The target was a bacterial response regulatory domain-containing protein: MEKKQAPLHALVLDADPALSRRVAHSLSEKDYMVVTASSKEEALNMLKAQSIQLAVLGNPTKDGSCFDLLKDFVKTSPLTSLILISDAPGKEIHEKAEGFGILGHVSRSYSPEEIQKLLEKFERINQLL

The starting binder was a nanobody (VHH): EVQLVESGGGLVQPGGSLRLSCAASGRTDSILAMGWFRQAPGKGRELVASIVFFKGSTYYPDSVEGRFTISRDNAKRMVYLQMNSLRAEDTAVYYCAAIVKGGGKYLYNYWGQGTQVTVSS

The predicted pose of the binder on its target:
Amino acid sequence: MEKKQAPLHALVLDADPALSRRVAHSLSEKDYMVVTASSKEEALNMLKAQSIQLAVLGNPTKDGSCFDLLKDFVKTSPLTSLILISDAPGKEIHEKAEGFGILGHVSRSYSPEEIQKLLEKFERINQLL
Amino acid sequence: EVQLVESGGGLVQPGGSLRLSCAASGRTDSILAMGWFRQAPGKGRELVASIVFFKGSTYYPDSVEGRFTISRDNAKRMVYLQMNSLRAEDTAVYYCAAIVKGGGKYLYNYWGQGTQVTVSS
Repeated sequence: MEKKQAPLHALVLDADPALSRRVAHSLSEKDYMVVTASSKEEALNMLKAQSIQLAVLGNPTKDGSCFDLLKDFVKTSPLTSLILISDAPGKEIHEKAEGFGILGHVSRSYSPEEIQKLLEKFERINQLL
Repeated sequence: EVQLVESGGGLVQPGGSLRLSCAASGRTDSILAMGWFRQAPGKGRELVASIVFFKGSTYYPDSVEGRFTISRDNAKRMVYLQMNSLRAEDTAVYYCAAIVKGGGKYLYNYWGQGTQVTVSS
């Protein structure tokens, strides 16, 4: 008999819908149940409305920064694991994401290989919850 | 079962400081996160600090950031709220709350009884 796990739910947020679709598609291929949001408000409403274990966060607006999302996400869903989509230098990511407990980041050119180790870390953490 | 008991409230002048303590007992190994909430008369409860144990993240609203600090002493099973530069608008009952494994992953499911903080000139 096949061993069954409940599907893990992920949220993807970026103002660029092509990037959101690429990230969401790669997560769906790994058996995540994925919802996408195109704004901070939409994403926060989804966090309140449903159980989401992982959030992959890019820019909330064309000119906005993923770093502007962190405070509200930790407030709204403190147990949700966070991955950033950012081309910022690693030093800047470390400084701006310090204290928010992100798993790490992927580039905005996004390839599915970039996220693999982060997902392994997430799934280990999520099994403890 | 987790029990939470707050202490350290009182009357203080504007600009003063207080340190609130939250003593946790029972199955404290099941606590995933803790927060401090406050409720002023006629208002809803407001989260003013939180800490998530497994990822080390903290949260403060803008109204208290830079003035309030949450900290944890795991050996003593204590969580603290250091409140500096207190203002009249900080007057409220302050509650310690915990997210405990198995009770809903995004809900504070255990609460203390509250401690009164009054900031008055």

The site comprised target helix residues K71, V74 and K75, the following stretch from S77 to L82, the G99–G101 loop, and the C-terminal I125, L128 and L129. The binder met it mainly through CDR2, supported by CDR1, CDR3 and the framework, whose D62 and E65 formed salt bridges with target K71. Numbering is sequential along each chain and follows no antibody scheme. All structures and outcomes were computed, not measured.

Round 1 applied G56D/Y59D/K105S to the starting design, the first baseline. In CDR2, G56 grazed target G99 and Y59 lay against target K71 and K75, while K105 in CDR3 had no lasting contact. Predicted binding was far weaker, and the variant was discarded. It could not be placed reliably on the target. Losing an aromatic ring that rested along two lysine side chains was a plausible cause, although the three effects could not be separated.

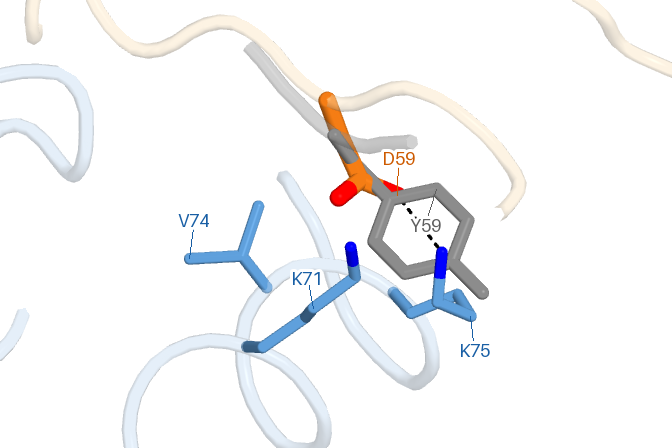
Binder Y59D with target K71, V74 and K75; in the close-ups, the old side chain is gray, the new one orange and target residues blue. The close-ups each come from a single predicted structure, whose polar contacts are dashed; some don't hold up in repeat predictions, and the text doesn't count them.

Round 2 introduced V52I/S57F in CDR2, where V52 touched target P78 and S57 touched target F100. The pair greatly weakened predicted binding and was dropped. No dependable model of the complex emerged. Added hydrophobic bulk may have fitted poorly against these two loops, but neither substitution was tested alone.

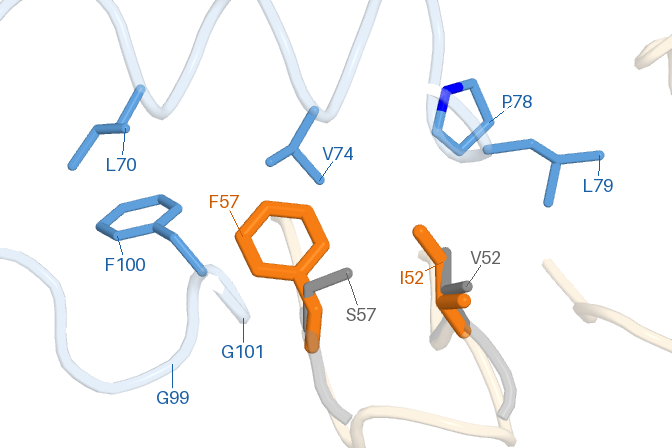
Binder V52I/S57F, overlaid on the earlier pose, with target V74, P78, L79 and G99–G101.

Round 3 tested G56H, at the glycine that only brushed target G99. Predicted binding was stronger, and the variant became the baseline. H56 made only glancing contact with target G99 and G101, while binder K105 now reached target Q50. Replacing a flexible glycine may have steadied CDR2, but the contacts did not clearly explain the gain.

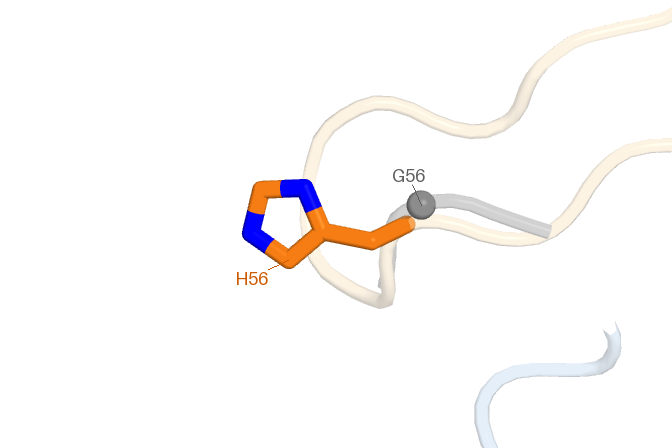
Binder G56H, with no target residue near enough to be drawn.

In round 4, K55N replaced a CDR2 lysine that hydrogen-bonded to the backbone of target P78 and T80. Predicted binding was essentially unchanged, so K55 stayed. N55 rested against target G101 instead, and the contact between binder K105 and target Q50 disappeared. The lysine's hydrogen bonds therefore seemed dispensable, or were offset by the new contact.

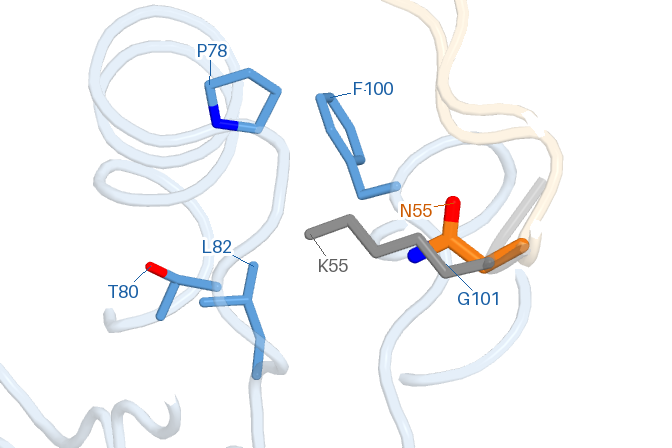
Binder K55N with target P78, T80, L82, F100 and G101.

Round 5 combined L32N/Y59R/Y106Q. L32 in CDR1 sat against target L79 and L129, Y59 lay along target K71 and K75, and Y106 in CDR3 had no consistent partner. The result was much weaker predicted binding, and the baseline stood. The variant's position on the target was uncertain. Asparagine may have been a poor match for two leucines, and arginine may have been repelled by the lysines, but no single cause could be assigned.

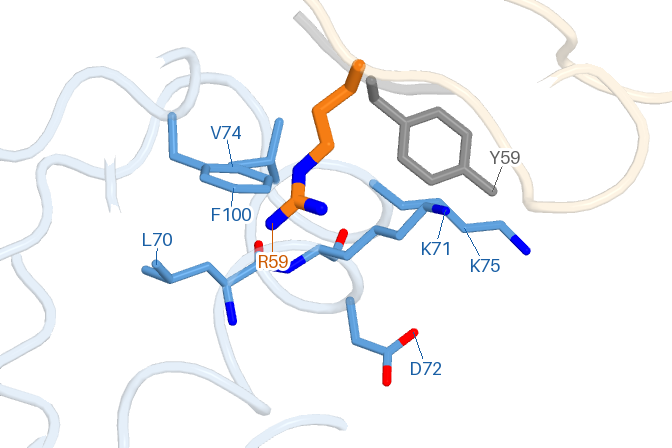
Binder Y59R, overlaid on the earlier pose, with target residues including K71, D72, V74 and K75.

Round 6 examined H56N, at the histidine that skimmed target G99 and G101. Predicted binding stayed about level, and H56 was retained. N56 kept a marginal contact with target G99, and binder K105 no longer met target Q50. This suggested that the gain in round 3 required neither the histidine ring nor that CDR3 contact.

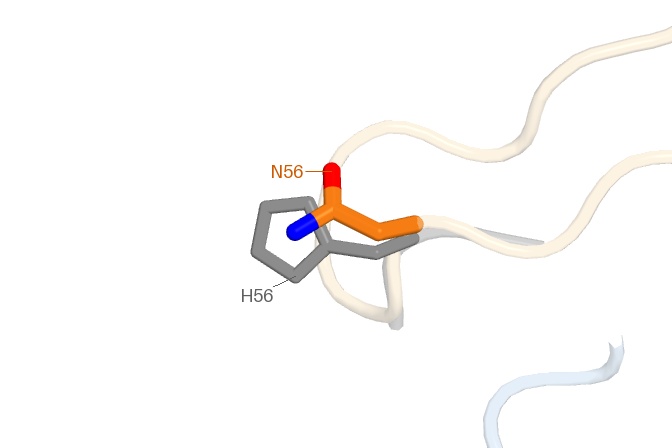
Binder H56N, with no target residue within drawing range.

Round 7 made T58L/K105Q. T58 in CDR2 shared a backbone-to-backbone hydrogen bond with target G99, and K105 touched target Q50. There was little change in predicted binding, and neither substitution was kept. L58 preserved the hydrogen bond, whereas Q105 had no stable contact. Position 58 probably tolerated the exchange because its bond used only main-chain atoms.

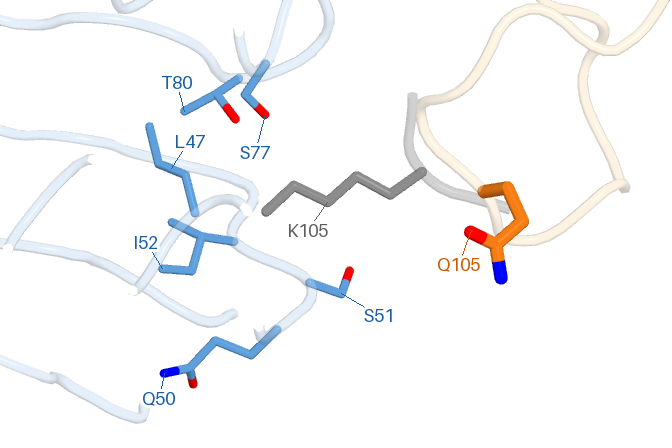
Binder K105Q with target residues including Q50, S51 and I52.

Round 8 tested F54L/H56N. F54 in CDR2 nestled among target L79, I125 and L129, and H56 lightly touched target G99 and G101. Predicted binding was weaker, and the pair was set aside. L54 contacted target L128 and L129 but not L79 or I125, N56 grazed target G99, and binder K105 left target Q50. Because H56N alone had been neutral, the loss probably came from leucine covering this hydrophobic patch less well.

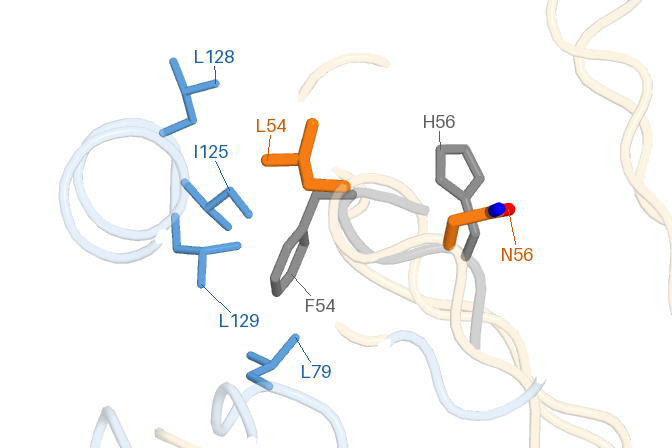
Binder F54L/H56N with target L79, I125, L128 and L129.

In round 9, S57N altered the serine that lay against target F100. Predicted binding weakened sharply, and the baseline kept S57. N57 still touched F100, so the contacts did not account for the loss. One possibility was that the short amide became partly buried without finding hydrogen-bond partners.

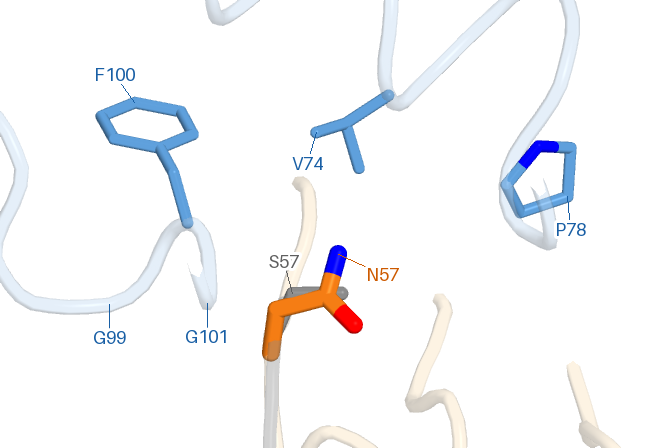
Binder S57N with target V74, P78 and G99–G101.

Round 10 brought together K55N/S57F/K105L. In the baseline, K55 bonded to the backbone of target P78 and T80, S57 met target F100, and K105 met target Q50. This variant was predicted to bind far more weakly and was rejected. N55 had no persistent contact, F57 lay against target F100 and G101, and L105 still touched Q50. Binder L47, Y59 and I99 gained contacts with target K75, V74 and P78, respectively. However, binder L32 lost target L129, and the backbone hydrogen bonds from binder T58 to target G99 and from binder Y60 to target K71 were broken. The binder appeared to have shifted, perhaps to accommodate the rigid ring at 57, which had also been present in round 2.

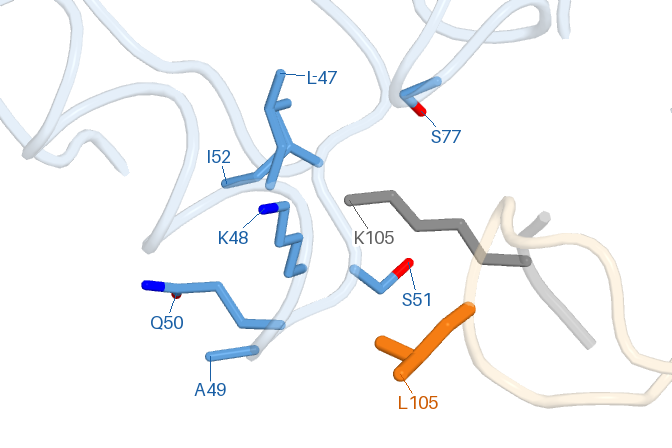
Binder K105L with target L47–I52 and S77.

Round 11 applied Y59Q/K105Y, replacing the tyrosine beside target K71 and K75 and the lysine beside target Q50. Predicted binding was much weaker, leaving the baseline in place. No reliable binding geometry was obtained. All three variants lacking Y59 had now fared badly, whether its replacement was acidic, basic or neutral. This pointed to a need for the tyrosine, although each variant carried other substitutions.

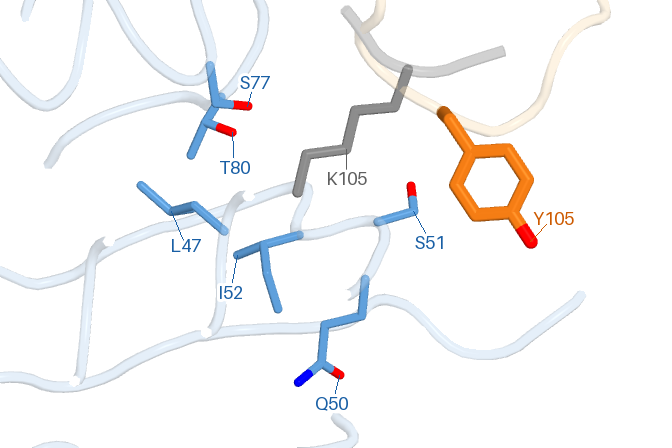
Binder K105Y with target residues including Q50, S51 and S77.

Round 12 introduced V100T/K101R in CDR3. V100 had no regular contact with the target, and K101 hydrogen-bonded to the backbone of target L128. The pair strengthened predicted binding and entered the baseline. R101 kept that bond and also lay against target L129, as K101 had in the starting design. T100 found no lasting partner, and binder K105 lost target Q50. The broad guanidinium group may have suited the target's C-terminal end, but an indirect contribution from T100 could not be excluded.

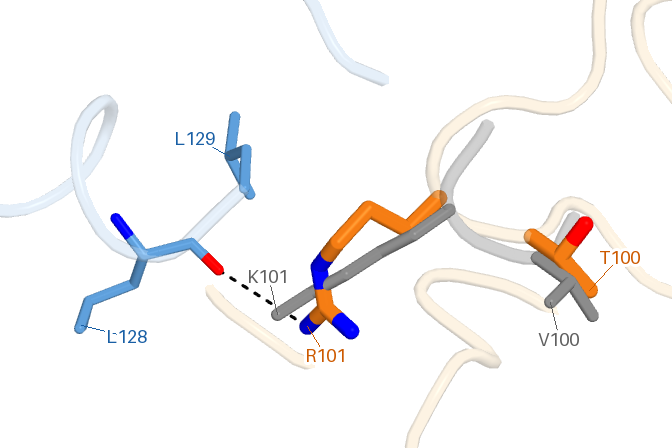
Binder V100T/K101R with target L128 and L129.

Round 13 examined A33V/K105L. A33 in CDR1 just reached target L79, while K105 by then had no stable contact. Weaker predicted binding followed, and both substitutions were dropped. V33 contacted target P78 and L105 contacted target S51, but binder I99 lost its contact with target L79. The larger valine may have disturbed neighboring packing, although its effect was not isolated.

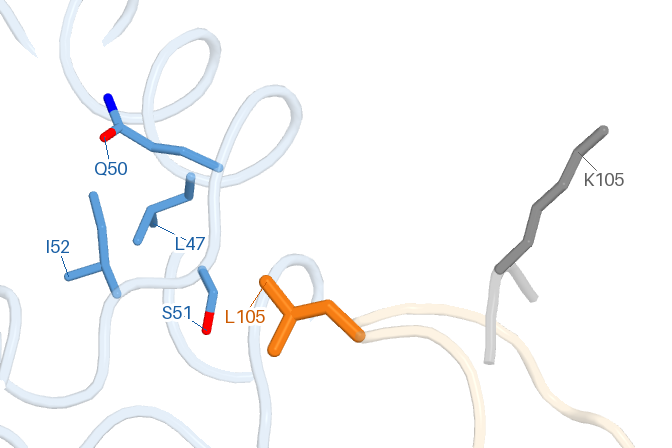
Binder K105L, with the old binder overlaid on the new pose, near target L47, Q50, S51 and I52.

In round 14, H56Q replaced the histidine at the fringe of target G99 and G101. Predicted binding was about the same, and H56 remained. Q56 formed a main-chain hydrogen bond with the backbone of target G101, to no evident benefit. Histidine, asparagine and glutamine thus behaved alike, consistent with a side chain that contributed little directly.

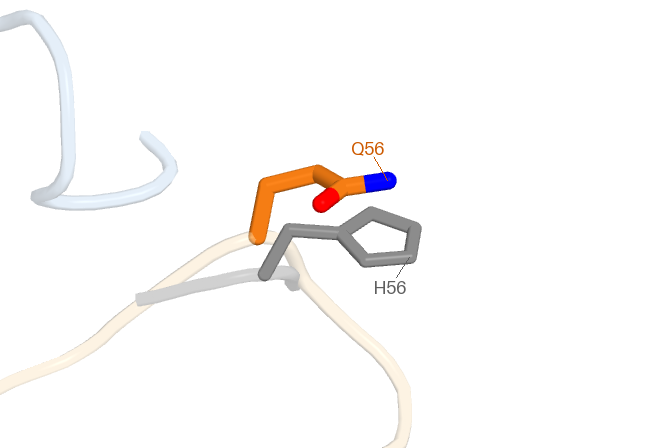
Binder H56Q, with no target residue close enough to appear.

Round 15 made F54I/S57R/T58Y in CDR2. F54 contacted target L79, I125 and L129, S57 touched target F100, and T58 paired with the backbone of target G99. Predicted binding became stronger, and all three were adopted. R57 lay against target V74, L82 and F100 and hydrogen-bonded to the backbone of target P78, T80 and F100. I54 met target I125 and L128, and Y58 kept the bond to target G99 while also packing against it. Binder K55 gave up its bonds to P78 and T80, instead touching target L79 and bonding to target S81, and binder Y59 gained target V74. Arginine's long, flexible chain plausibly crossed the hydrophobic surface to reach backbone carbonyls, which asparagine and phenylalanine had not bonded to. The gain nevertheless belonged to the three substitutions together.

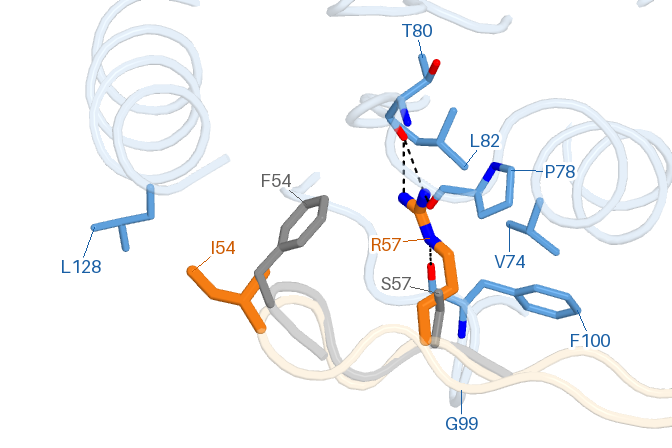
Binder F54I/S57R with target V74, P78, T80, L82, G99, F100 and L128.

The best design overall carried F54I/G56H/S57R/T58Y/V100T/K101R and had a confidently modelled interface, with far stronger predicted binding than the start. Its sequence was: EVQLVESGGGLVQPGGSLRLSCAASGRTDSILAMGWFRQAPGKGRELVASIVFIKHRYYYPDSVEGRFTISRDNAKRMVYLQMNSLRAEDTAVYYCAAITRGGGKYLYNYWGQGTQVTVSS

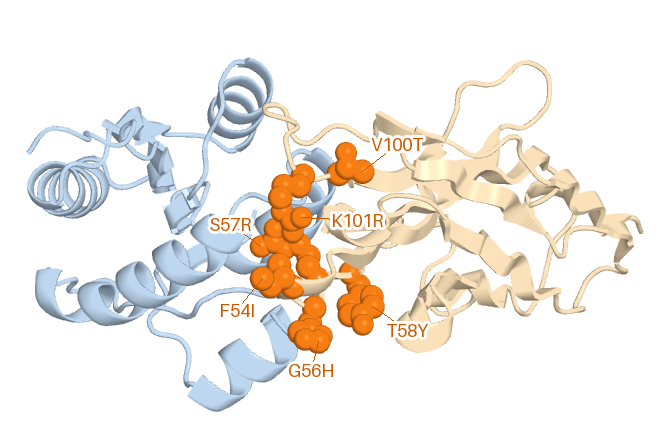
The final complex, with the target pale blue, the binder pale orange and the side chains that differ from the start as orange spheres.

Overall, the predictions favored an interface centered on binder CDR2. They favored arginine at 57, in the company of I54 and Y58, bonding to the backbone of two target loops, and tyrosine at 59 lying along target K71, V74 and K75. Hydrophobic binder residues at 32, 52, 54 and 99 covered target P78, L79 and the C-terminal patch, and R101, introduced with T100, bonded to the backbone of target L128. Binder Y60, D62 and E65 engaged target K71 but were never varied. Position 56 did better with histidine than glycine and accepted neutral amides equally, while 55, 58 and 105 tolerated some change. The predictions argued against asparagine at 57 and, on the evidence of combined substitutions, against phenylalanine at 57, leucine at 54 and replacing Y59. Asparagine at 32 and extra bulk at 33 or 52 were also suspect, though each appeared in only one combination.